The binder covered a largely nonpolar surface of a DAC domain-containing protein from Gammaproteobacteria. Loops and short helices presented aromatic rings, prolines and aliphatic side chains there, with charged residues to one side. All structures and outcomes described here were predicted by computation, and none was measured.

Target sequence: MTPPERLRNLLLKVRDSLPNEEFCGVGVVVSRDIQLLPIASLCTDASLPAQQDLVEQIAECSLRSRSCHDGFQILSDKWQLIQRNQYFAPFPPADFRELIGSVNVGSRHMAARFGSLIESVVCTGLLSERDGVIVFEGGQPLD

Starting design, a 64-residue minibinder: MILNIGKFKVEYAIEKDYDDPKSDQTRLYFYKNGKLLTFFLIPGGFSDEKAEFIAKFIIDRYLN

The two are predicted to dock like this:
């Protein structure tokens, strides 16, 4: 199973575990080196969830009723949650001006797509109400 | 809403998150010498201290 396929399966399980009333969208970055990522904390308390299961950990970080529920969850290349709820701010590629005037772009979609171009990033993904699960590798969506 | 951070003007506004319409996102435009340099989207509806923090983060990381 390739890393993007594994991430897709992970996000499908997270979707199944989230109650509709709690759903607020999910972003995930899989990285070989978190210190190279353009991230900043969105939460004052960034303590990792105590759950042993990765699906449960990501779901806990993504509950609308929690004060800390936005941004991207950061996974290592060993598929462990190493940072939670980060603003992930990849710099847009040279053709990003096509998106500047667009009203049809979300923060998670833009970050996931452009973030997957970062050398240390293995793959990225999002789970959203509009699109369901989308995973990117090298700027391209998985089928 | 407008922030002035050194040489940069940062204009921001809260809008609905396109991917998750029940949620907000914040759009930031970064200007220098009257010219638009780039934009970024932040999940969530930020109006004050957080918007300035993120704007400074982006400026420090990419624009200085």
């Amino acid at each position: 199973m390739t890393p993007p396929e594994r991430l897709r399966n992970l996000l499908l399980k997270v979707r199944d575990s989230l109650p509709n009333e709690e759903f607020c969208g999910v972003g995930v970055v899989v990285s070989r080196d978190i210190q190279l990522l353009p991230i900043a904390s969105l939460c004052t308390d960034a303590s990792l969830p105590a759950q042993q299961d990765l699906v449960e950990q990501i779901a806990e970080c993504s509950l609308r009723s929690r004060s800390c529920h936005d941004g991207f969850q950061i996974l290592s290349d060993k598929w462990q949650l190493i940072q939670r709820n980060q603003y992930f701010a990849p710099f847009p590629p040279a053709d990003f001006r096509e998106l500047i005037g667009s009203v049809n772009v979300g923060s998670r979609h833009m970050a996931a797509r452009f973030g997957s171009l970062i050398e240390s990033v293995v793959c990225t993904g999002l789970l959203s109400e509009r699109d369901g699960v989308i995973v990117f590798e090298g700027g391209q969506p998985l089928d | 809403m407008i922030l002035n951070i050194g040489k940069f003007k940062v204009e921001y506004a809260i809008e609905k998150d396109y991917d998750d319409p029940k949620s907000d996102q914040t759009r930031l435009y970064f200007y220098k010498n009257g010219k638009l340099l780039t934009f970024f989207l932040i999940p969530g509806g930020f109006s004050d201290e957080k918007a300035e923090f993120i704007a400074k983060f982006i400026i420090d990381r990419y624009l200085n």

The binder's fourth strand lay across the target's Y87, A89, F91, F96 and M110. Its helix met the target's stretch from L36 to L42, while its loop at positions 17 to 23 reached the target's R108, E129 and R130. Every substitution was made in the binder, on the best design so far, and judged against that design.

## Trial 1

Y18L+D19V+F40Y was predicted to impair binding severely. In the loop, L18 gave up the tyrosine's contacts with the target's N104, V105 and R130 for one with V103, and V19 lacked the aspartate's backbone hydrogen bond to R130. On the strand, Y40 kept the target's A89 and P92 but lost F91. Either site could have been responsible, and the starting design was retained.

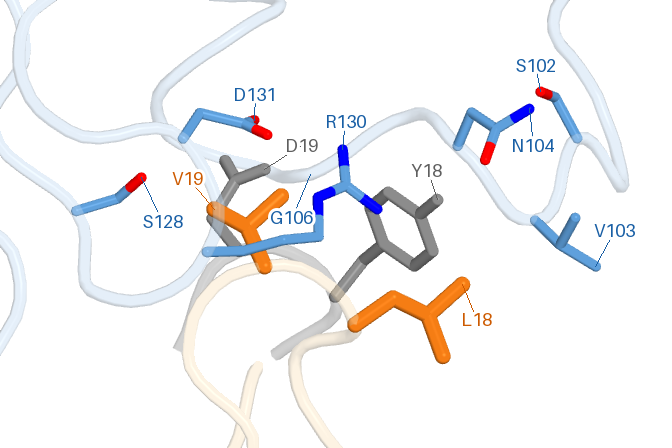
D19V and Y18L near the target's V103, N104 and R130, with old side chains gray, new ones orange and target residues blue. Dashes in these pictures mark polar contacts in a single prediction; only those that persist from model to model count as bonds in the text.

## Trial 2

With Y18P+D20Q+R61W, the design was expected to be a stronger binder. P18 rested against the target's N104, V105 and G106. Q20 surrendered a salt bridge to the target's R108, but removed a negative charge beside E129, kept the hydrogen bond to that residue's backbone and reached C24 and G25. On the helix, W61 traded a hydrogen bond to the target's L36 backbone for contact with L37, alongside P38. Less repulsion and more nonpolar contact may both have helped, and all three substitutions were carried forward.

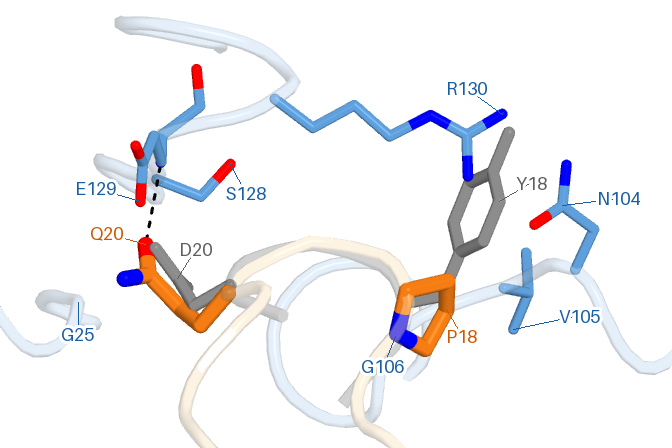
D20Q and Y18P beside the target's G25, N104, V105, G106 and E129.

## Trial 3

Y29R+T38S+W61Y was predicted to impair binding. Y61 still met the target's P38 but, being smaller than tryptophan, no longer L37. R29, on the third strand, exchanged contact with the target's I100 for a hydrogen bond to the G101 backbone, while S38 stayed against F91 and added R97. The new polar bond apparently did not repay the lost nonpolar contacts, so the set was dropped.

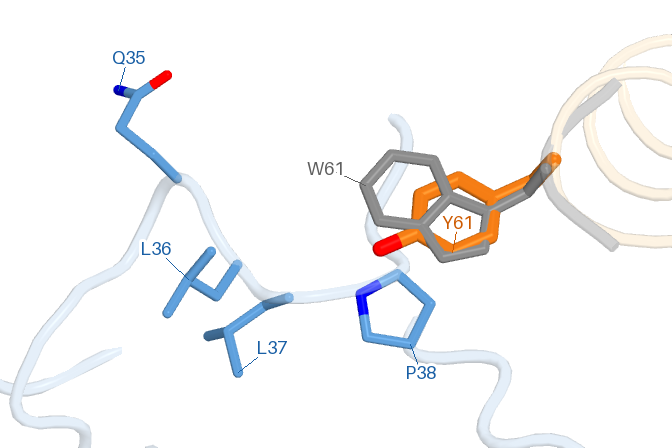
W61Y beside the target's L36, L37 and P38.

## Trial 4

A much weaker binder was expected from F57Y+L63M, both in the helix. F57 had sat among the target's P38, I39, A40, Y87 and A89. The tyrosine gained a hydrogen bond to the I39 backbone but lost Y87 and A89, suggesting that its hydroxyl shifted the ring. M63 also abandoned the leucine's contact with the target's F91. Neither was kept.

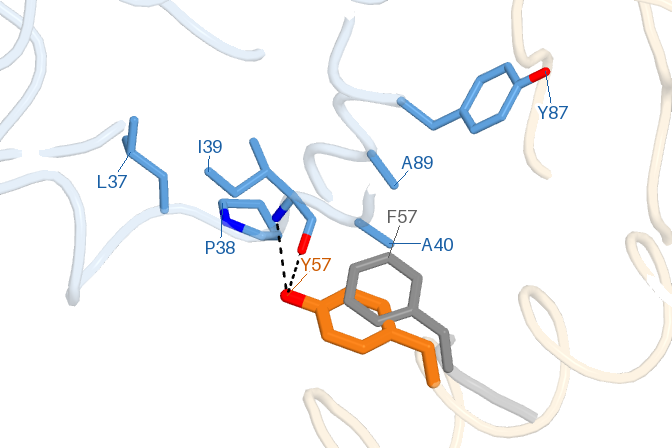
F57Y among the target's P38, I39, A40, Y87 and A89.

## Trial 5

R27V+K50M was predicted to weaken binding and was discarded. R27, on the third strand, had only grazed the target's V103, and valine fell short of it. Methionine could not reproduce the hydrogen bond from K50, in the helix, to the target's L42 backbone. The binder's Q25 and L41 also lost hold of the target's V105, so the cost may have been partly indirect.

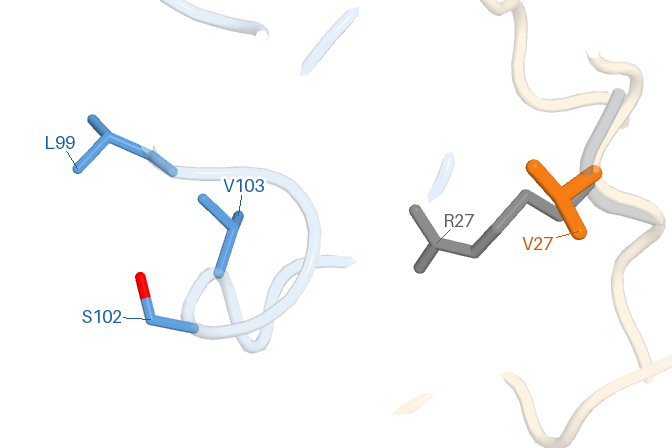
R27V near the target's L99, S102 and V103.

## Trial 6

For L41D+I54A+Y62M, the prediction was a large impairment of binding, with no reliable placement on the target. L41 had lain against the target's V105, S107 and M110, a largely nonpolar setting unsuited to a carboxylate. Alanine shortened the side chain that had met the target's Y87, and methionine removed the hydroxyl with which Y62 could bond to the A89 and F91 backbone. Any of these might have undone the interface, and none was adopted.

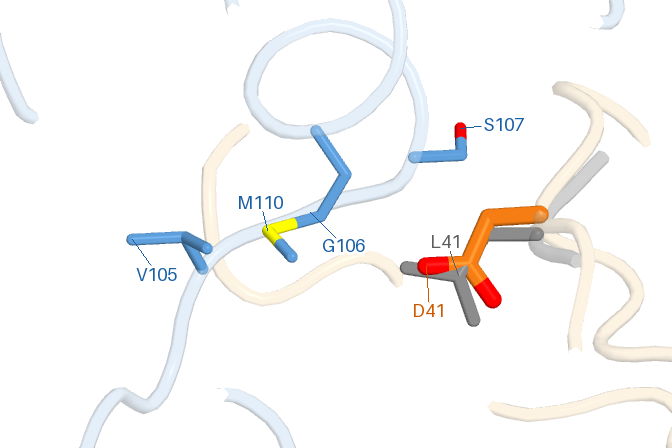
L41D by the target's V105, S107 and M110.

## Trial 7

E15A+L37F+F57Y was expected to give a far weaker binder. Position 15 stayed clear of the target, and F37 gained a backbone hydrogen bond to the target's R97. Y57 again bonded to the target's I39 backbone while losing Y87 and A89, and the binder's L41 lost its backbone bond to Y87. The repeated pattern cast suspicion on the tyrosine without isolating it. The design from trial 2 stood.

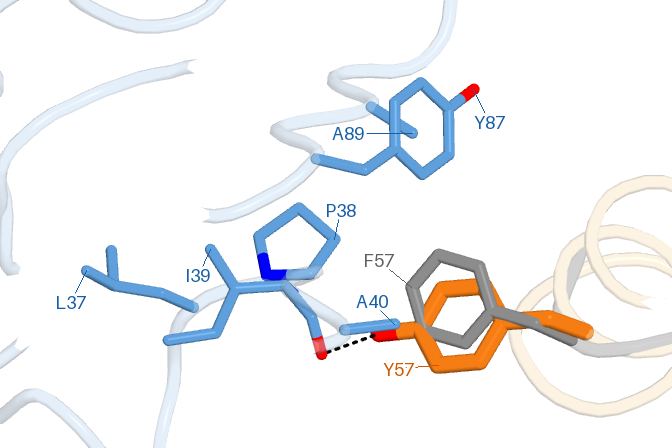
F57Y with the target's P38, I39, A40, Y87 and A89.

## Trial 8

Binding was predicted to suffer greatly with E15P+T38F+K50E, and no dependable complex emerged. Phenylalanine may have been too bulky where T38 met the target's F91. Proline could have disrupted the binder's second strand, and glutamate could not donate the lysine's hydrogen bond to the target's L42. These explanations remained untested, and the set was discarded.

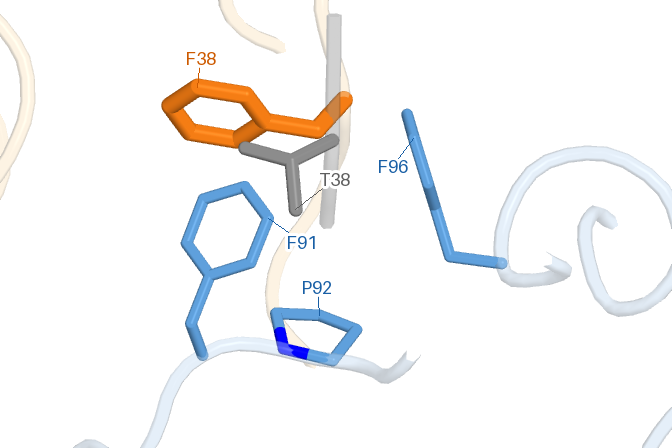
T38F near the target's F91, P92 and F96.

## Trial 9

P21D+F57R+W61R was predicted to impair binding sharply. Of the phenylalanine's broad seat on the target, R57 retained only A40. R61 recovered its original hydrogen bond to the target's L36 but lost L37. In the loop, D21 made backbone hydrogen bonds to the target's R64 and E129, while placing a like charge near the latter. Arginines probably covered the nonpolar patch poorly compared with aromatic rings, and nothing was carried forward.

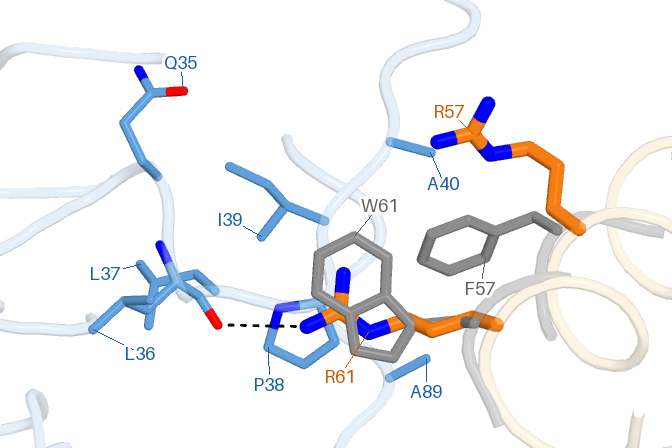
F57R and W61R along the target's L36, L37, P38, I39 and A40.

## Trial 10

The Y29H+F39E+F40L variant was expected to bind much more weakly. E39 formed a salt bridge with the target's R97, but gave up the ring's contacts with F96, I100 and M110. L40 held only the target's P92, losing A89 and F91, and H29 left I100. An exposed ion pair was probably poor compensation for so much hydrophobic contact, and the variant was set aside.

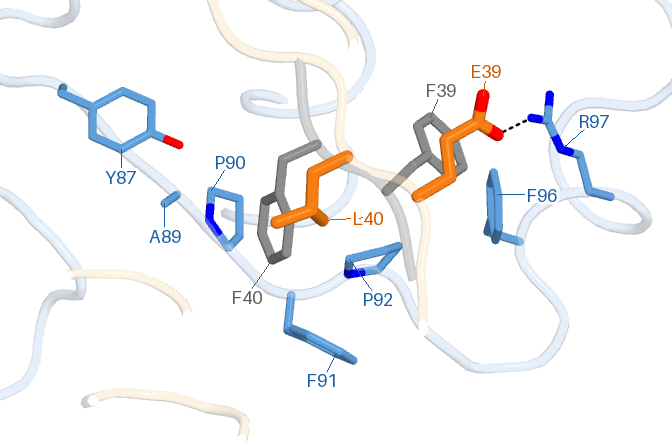
F39E and F40L near the target's A89, F91, P92, F96 and R97.

## Trial 11

L36Y+F40Y+L63K brought a large predicted impairment of binding and was not kept. On the fourth strand, Y36 exchanged the target's I100 for a hydrogen bond to the R97 backbone. Y40 lost the target's F91, as in trial 1, and the binder's K63 and T38 also parted from it. Uncovering that aromatic side chain was a plausible cause.

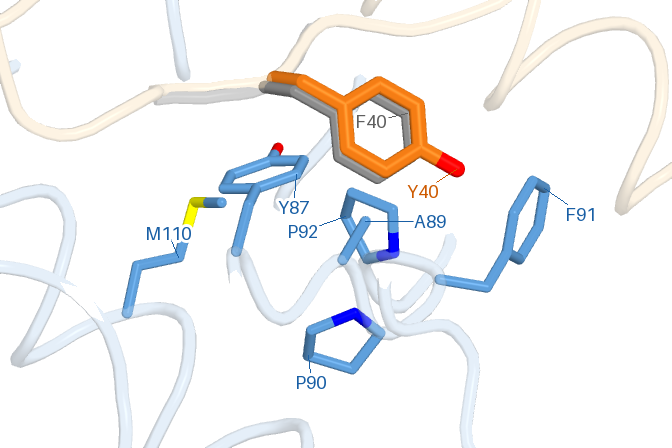
F40Y beside the target's A89, F91 and P92.

## Trial 12

R27N+F39L+Y62F was expected to be a considerably weaker binder. F62 still touched the target's P38 and F91 but, lacking a hydroxyl, made no hydrogen bonds to the A89 and F91 backbone. L39 kept the target's I100 while losing F96 and M110, and N27 did not reach V103. Even conservative substitutions thus removed specific interactions, and these were discarded.

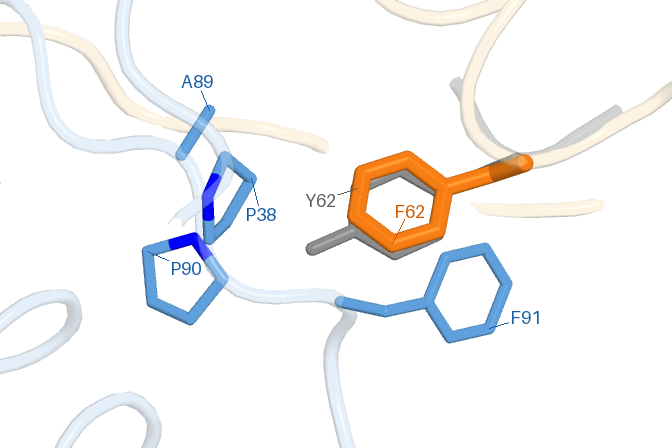
Y62F beside the target's P38, A89 and F91.

## Trial 13

P21K+R27G+F40Y was predicted to impair binding heavily. K21 formed a backbone hydrogen bond to the target's E129, while G27 lost a marginal contact with V103 and may have loosened its own strand. Once more the target's F91 was lost by Y40, and here by the binder's T38 and L63 too. The recurrence suggested little room for a hydroxyl at position 40. The best design so far was unchanged.

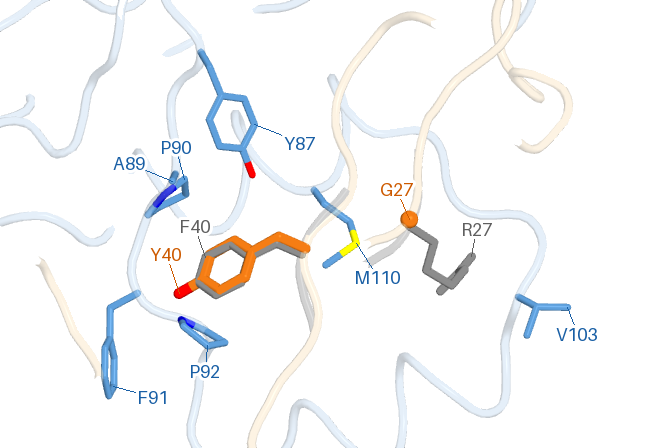
F40Y and R27G with the target's A89, F91, P92 and V103.

## Trial 14

A far weaker binder was expected from D17P+F39L+F40H, which could not be positioned on the target with confidence. Proline removed the carboxylate that had paired with the target's R108. The neighboring phenylalanines, which had covered the target's F91, P92, F96 and M110, became smaller and, at position 40, more polar. The individual costs could not be separated, and the set was dropped.

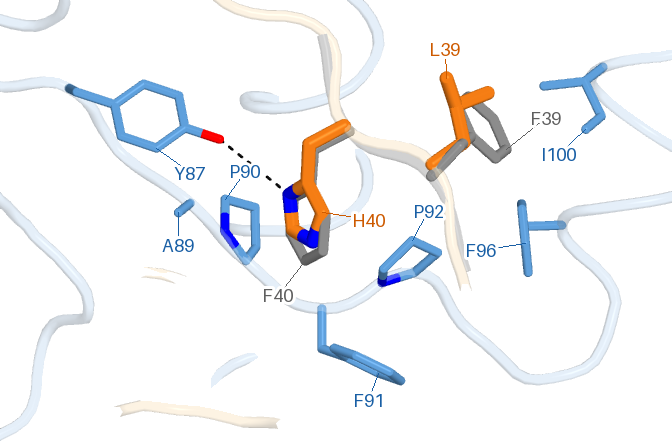
F40H and F39L near the target's F91, P92, F96 and I100.

## Trial 15

I42M+F46L was predicted to improve binding. M42, on the fourth strand, lay against the target's Y87 as isoleucine had, whereas L46, in the following loop, lost the phenylalanine's contact with the target's L42. Flexible methionine may have fitted the tyrosine ring better, but the contacts did not explain the gain. Both substitutions entered the best design so far.

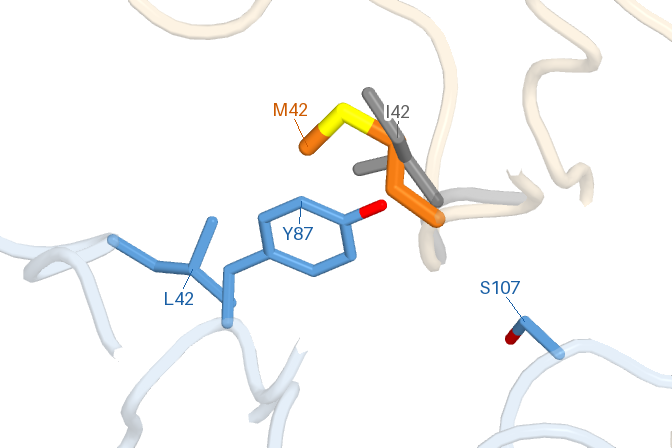
I42M near the target's L42, Y87 and S107.

## Trial 16

With Q20M+F40W+F57Y, binding was predicted to be greatly impaired, and no credible bound arrangement was found. Methionine lacked the amide with which Q20 could bond to the target's E129 backbone. Tryptophan may have crowded the target's A89, F91 and P92, and tyrosine at position 57 had already accompanied lost contacts. None was retained.

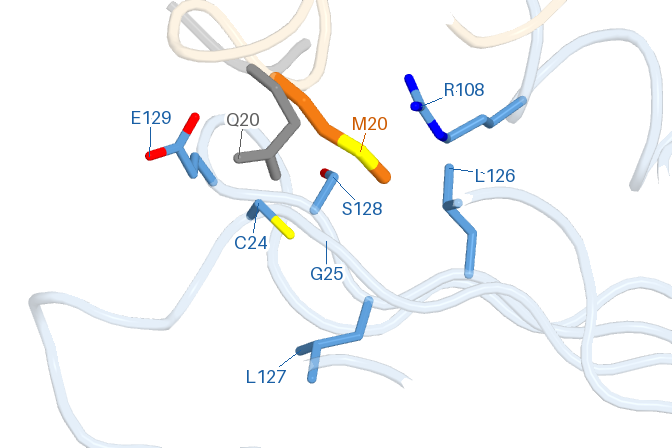
Q20M among the target's C24, G25, S128 and E129.

## Trial 17

D17T+P21S+Q25M was expected to make a much weaker binder, and its position on the target was uncertain. Threonine could not form the salt bridge to the target's R108, nor could methionine replace the hydrogen bonds from Q25 to the V105 and S107 backbone. Serine replaced a proline that had rested on the target's E129. The loop and adjoining strand probably needed their polar anchors, and the design from trial 15 stood.

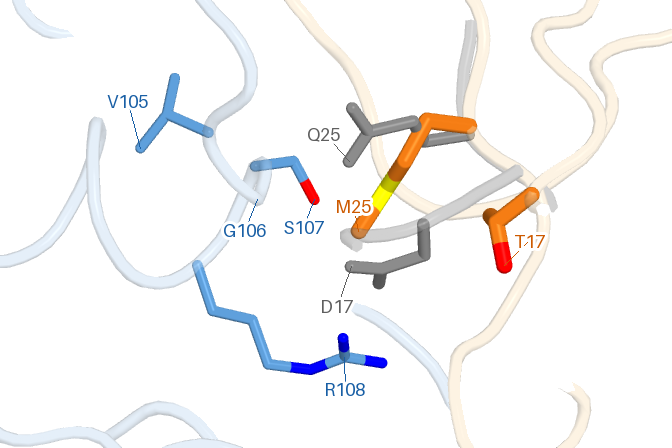
Q25M and D17T by the target's V105, S107 and R108, with the variant overlaid on the earlier design's pose.

## Trial 18

F39M+Y62I was predicted to impair binding. M39 preserved contact with the target's F96, I100 and M110, exchanging R97 for V103. I62 kept the target's F91 but lost P38 and the tyrosine's hydrogen bonds to the A89 and F91 backbone. Position 62 therefore seemed the likelier source of the loss, though both substitutions were dropped.

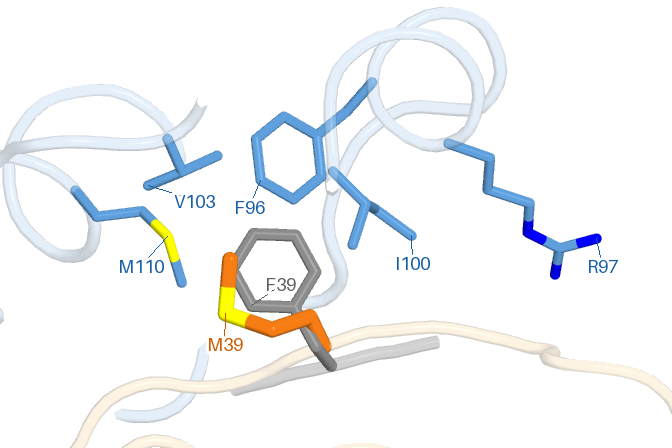
F39M among the target's F96, R97, I100, V103 and M110.

## Trial 19

P21E+G45A+K50Q was expected to yield a stronger binder and was carried forward. Unlike proline, E21 had a backbone NH, and it made a backbone hydrogen bond to the target's E129. Similar bonds had appeared in trials 9 and 13 without rescuing those variants. A45 stayed off the target. Q50 settled against the target's L42, which K50 had by then only brushed, and the binder's F53 and I54 joined it there, F53 leaving A40. Fuller burial of that leucine may have contributed.

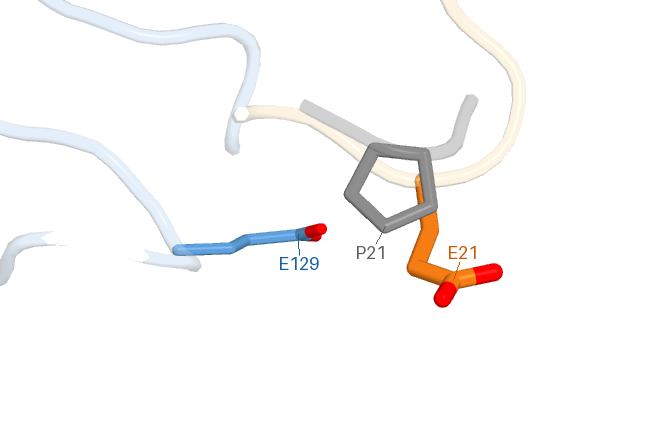
P21E beside the target's E129.

## The resulting design

The best design overall carried Y18P+D20Q+P21E+I42M+G45A+F46L+K50Q+R61W. It was expected to be a far stronger binder than the starting design, and its interface was modelled with confidence.

Final sequence: MILNIGKFKVEYAIEKDPDQEKSDQTRLYFYKNGKLLTFFLMPGALSDEQAEFIAKFIIDWYLN

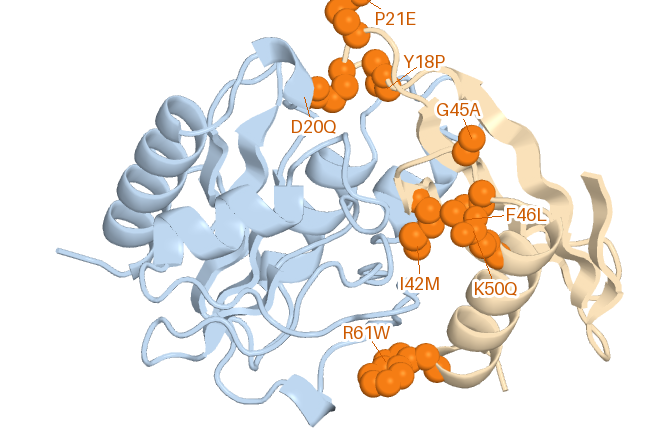
The whole final complex, with the target pale blue, the binder pale orange and side chains that differ from the start as orange spheres.

## What the target wanted

The predictions favored a hydrophobic core of binder residues: F39 against the target's F96, I100 and M110, F40 against A89, F91 and P92, and L41 against V105 and M110, with methionine at position 42 on the target's Y87. On the helix, they favored phenylalanine at 57 over the target's P38 to A40, tryptophan at 61 over L37 and P38, and tyrosine at 62, whose hydroxyl could reach the A89 and F91 backbone. Glutamine at 50 suited the target's L42.

At the polar edge, the favored binder residues were D17 for the target's R108, Q25 for the V105 and S107 backbone, a compact proline at 18, and a neutral amide at 20 beside the target's E129.

The predictions disfavored charges at binder positions 39, 41 and 57, an added hydroxyl at 40 or 57, removal of the hydroxyl at 62, and uncovering the target's F91 or I100. Because substitutions always came in groups, these preferences remained inferences, firmest where the same contacts were lost repeatedly.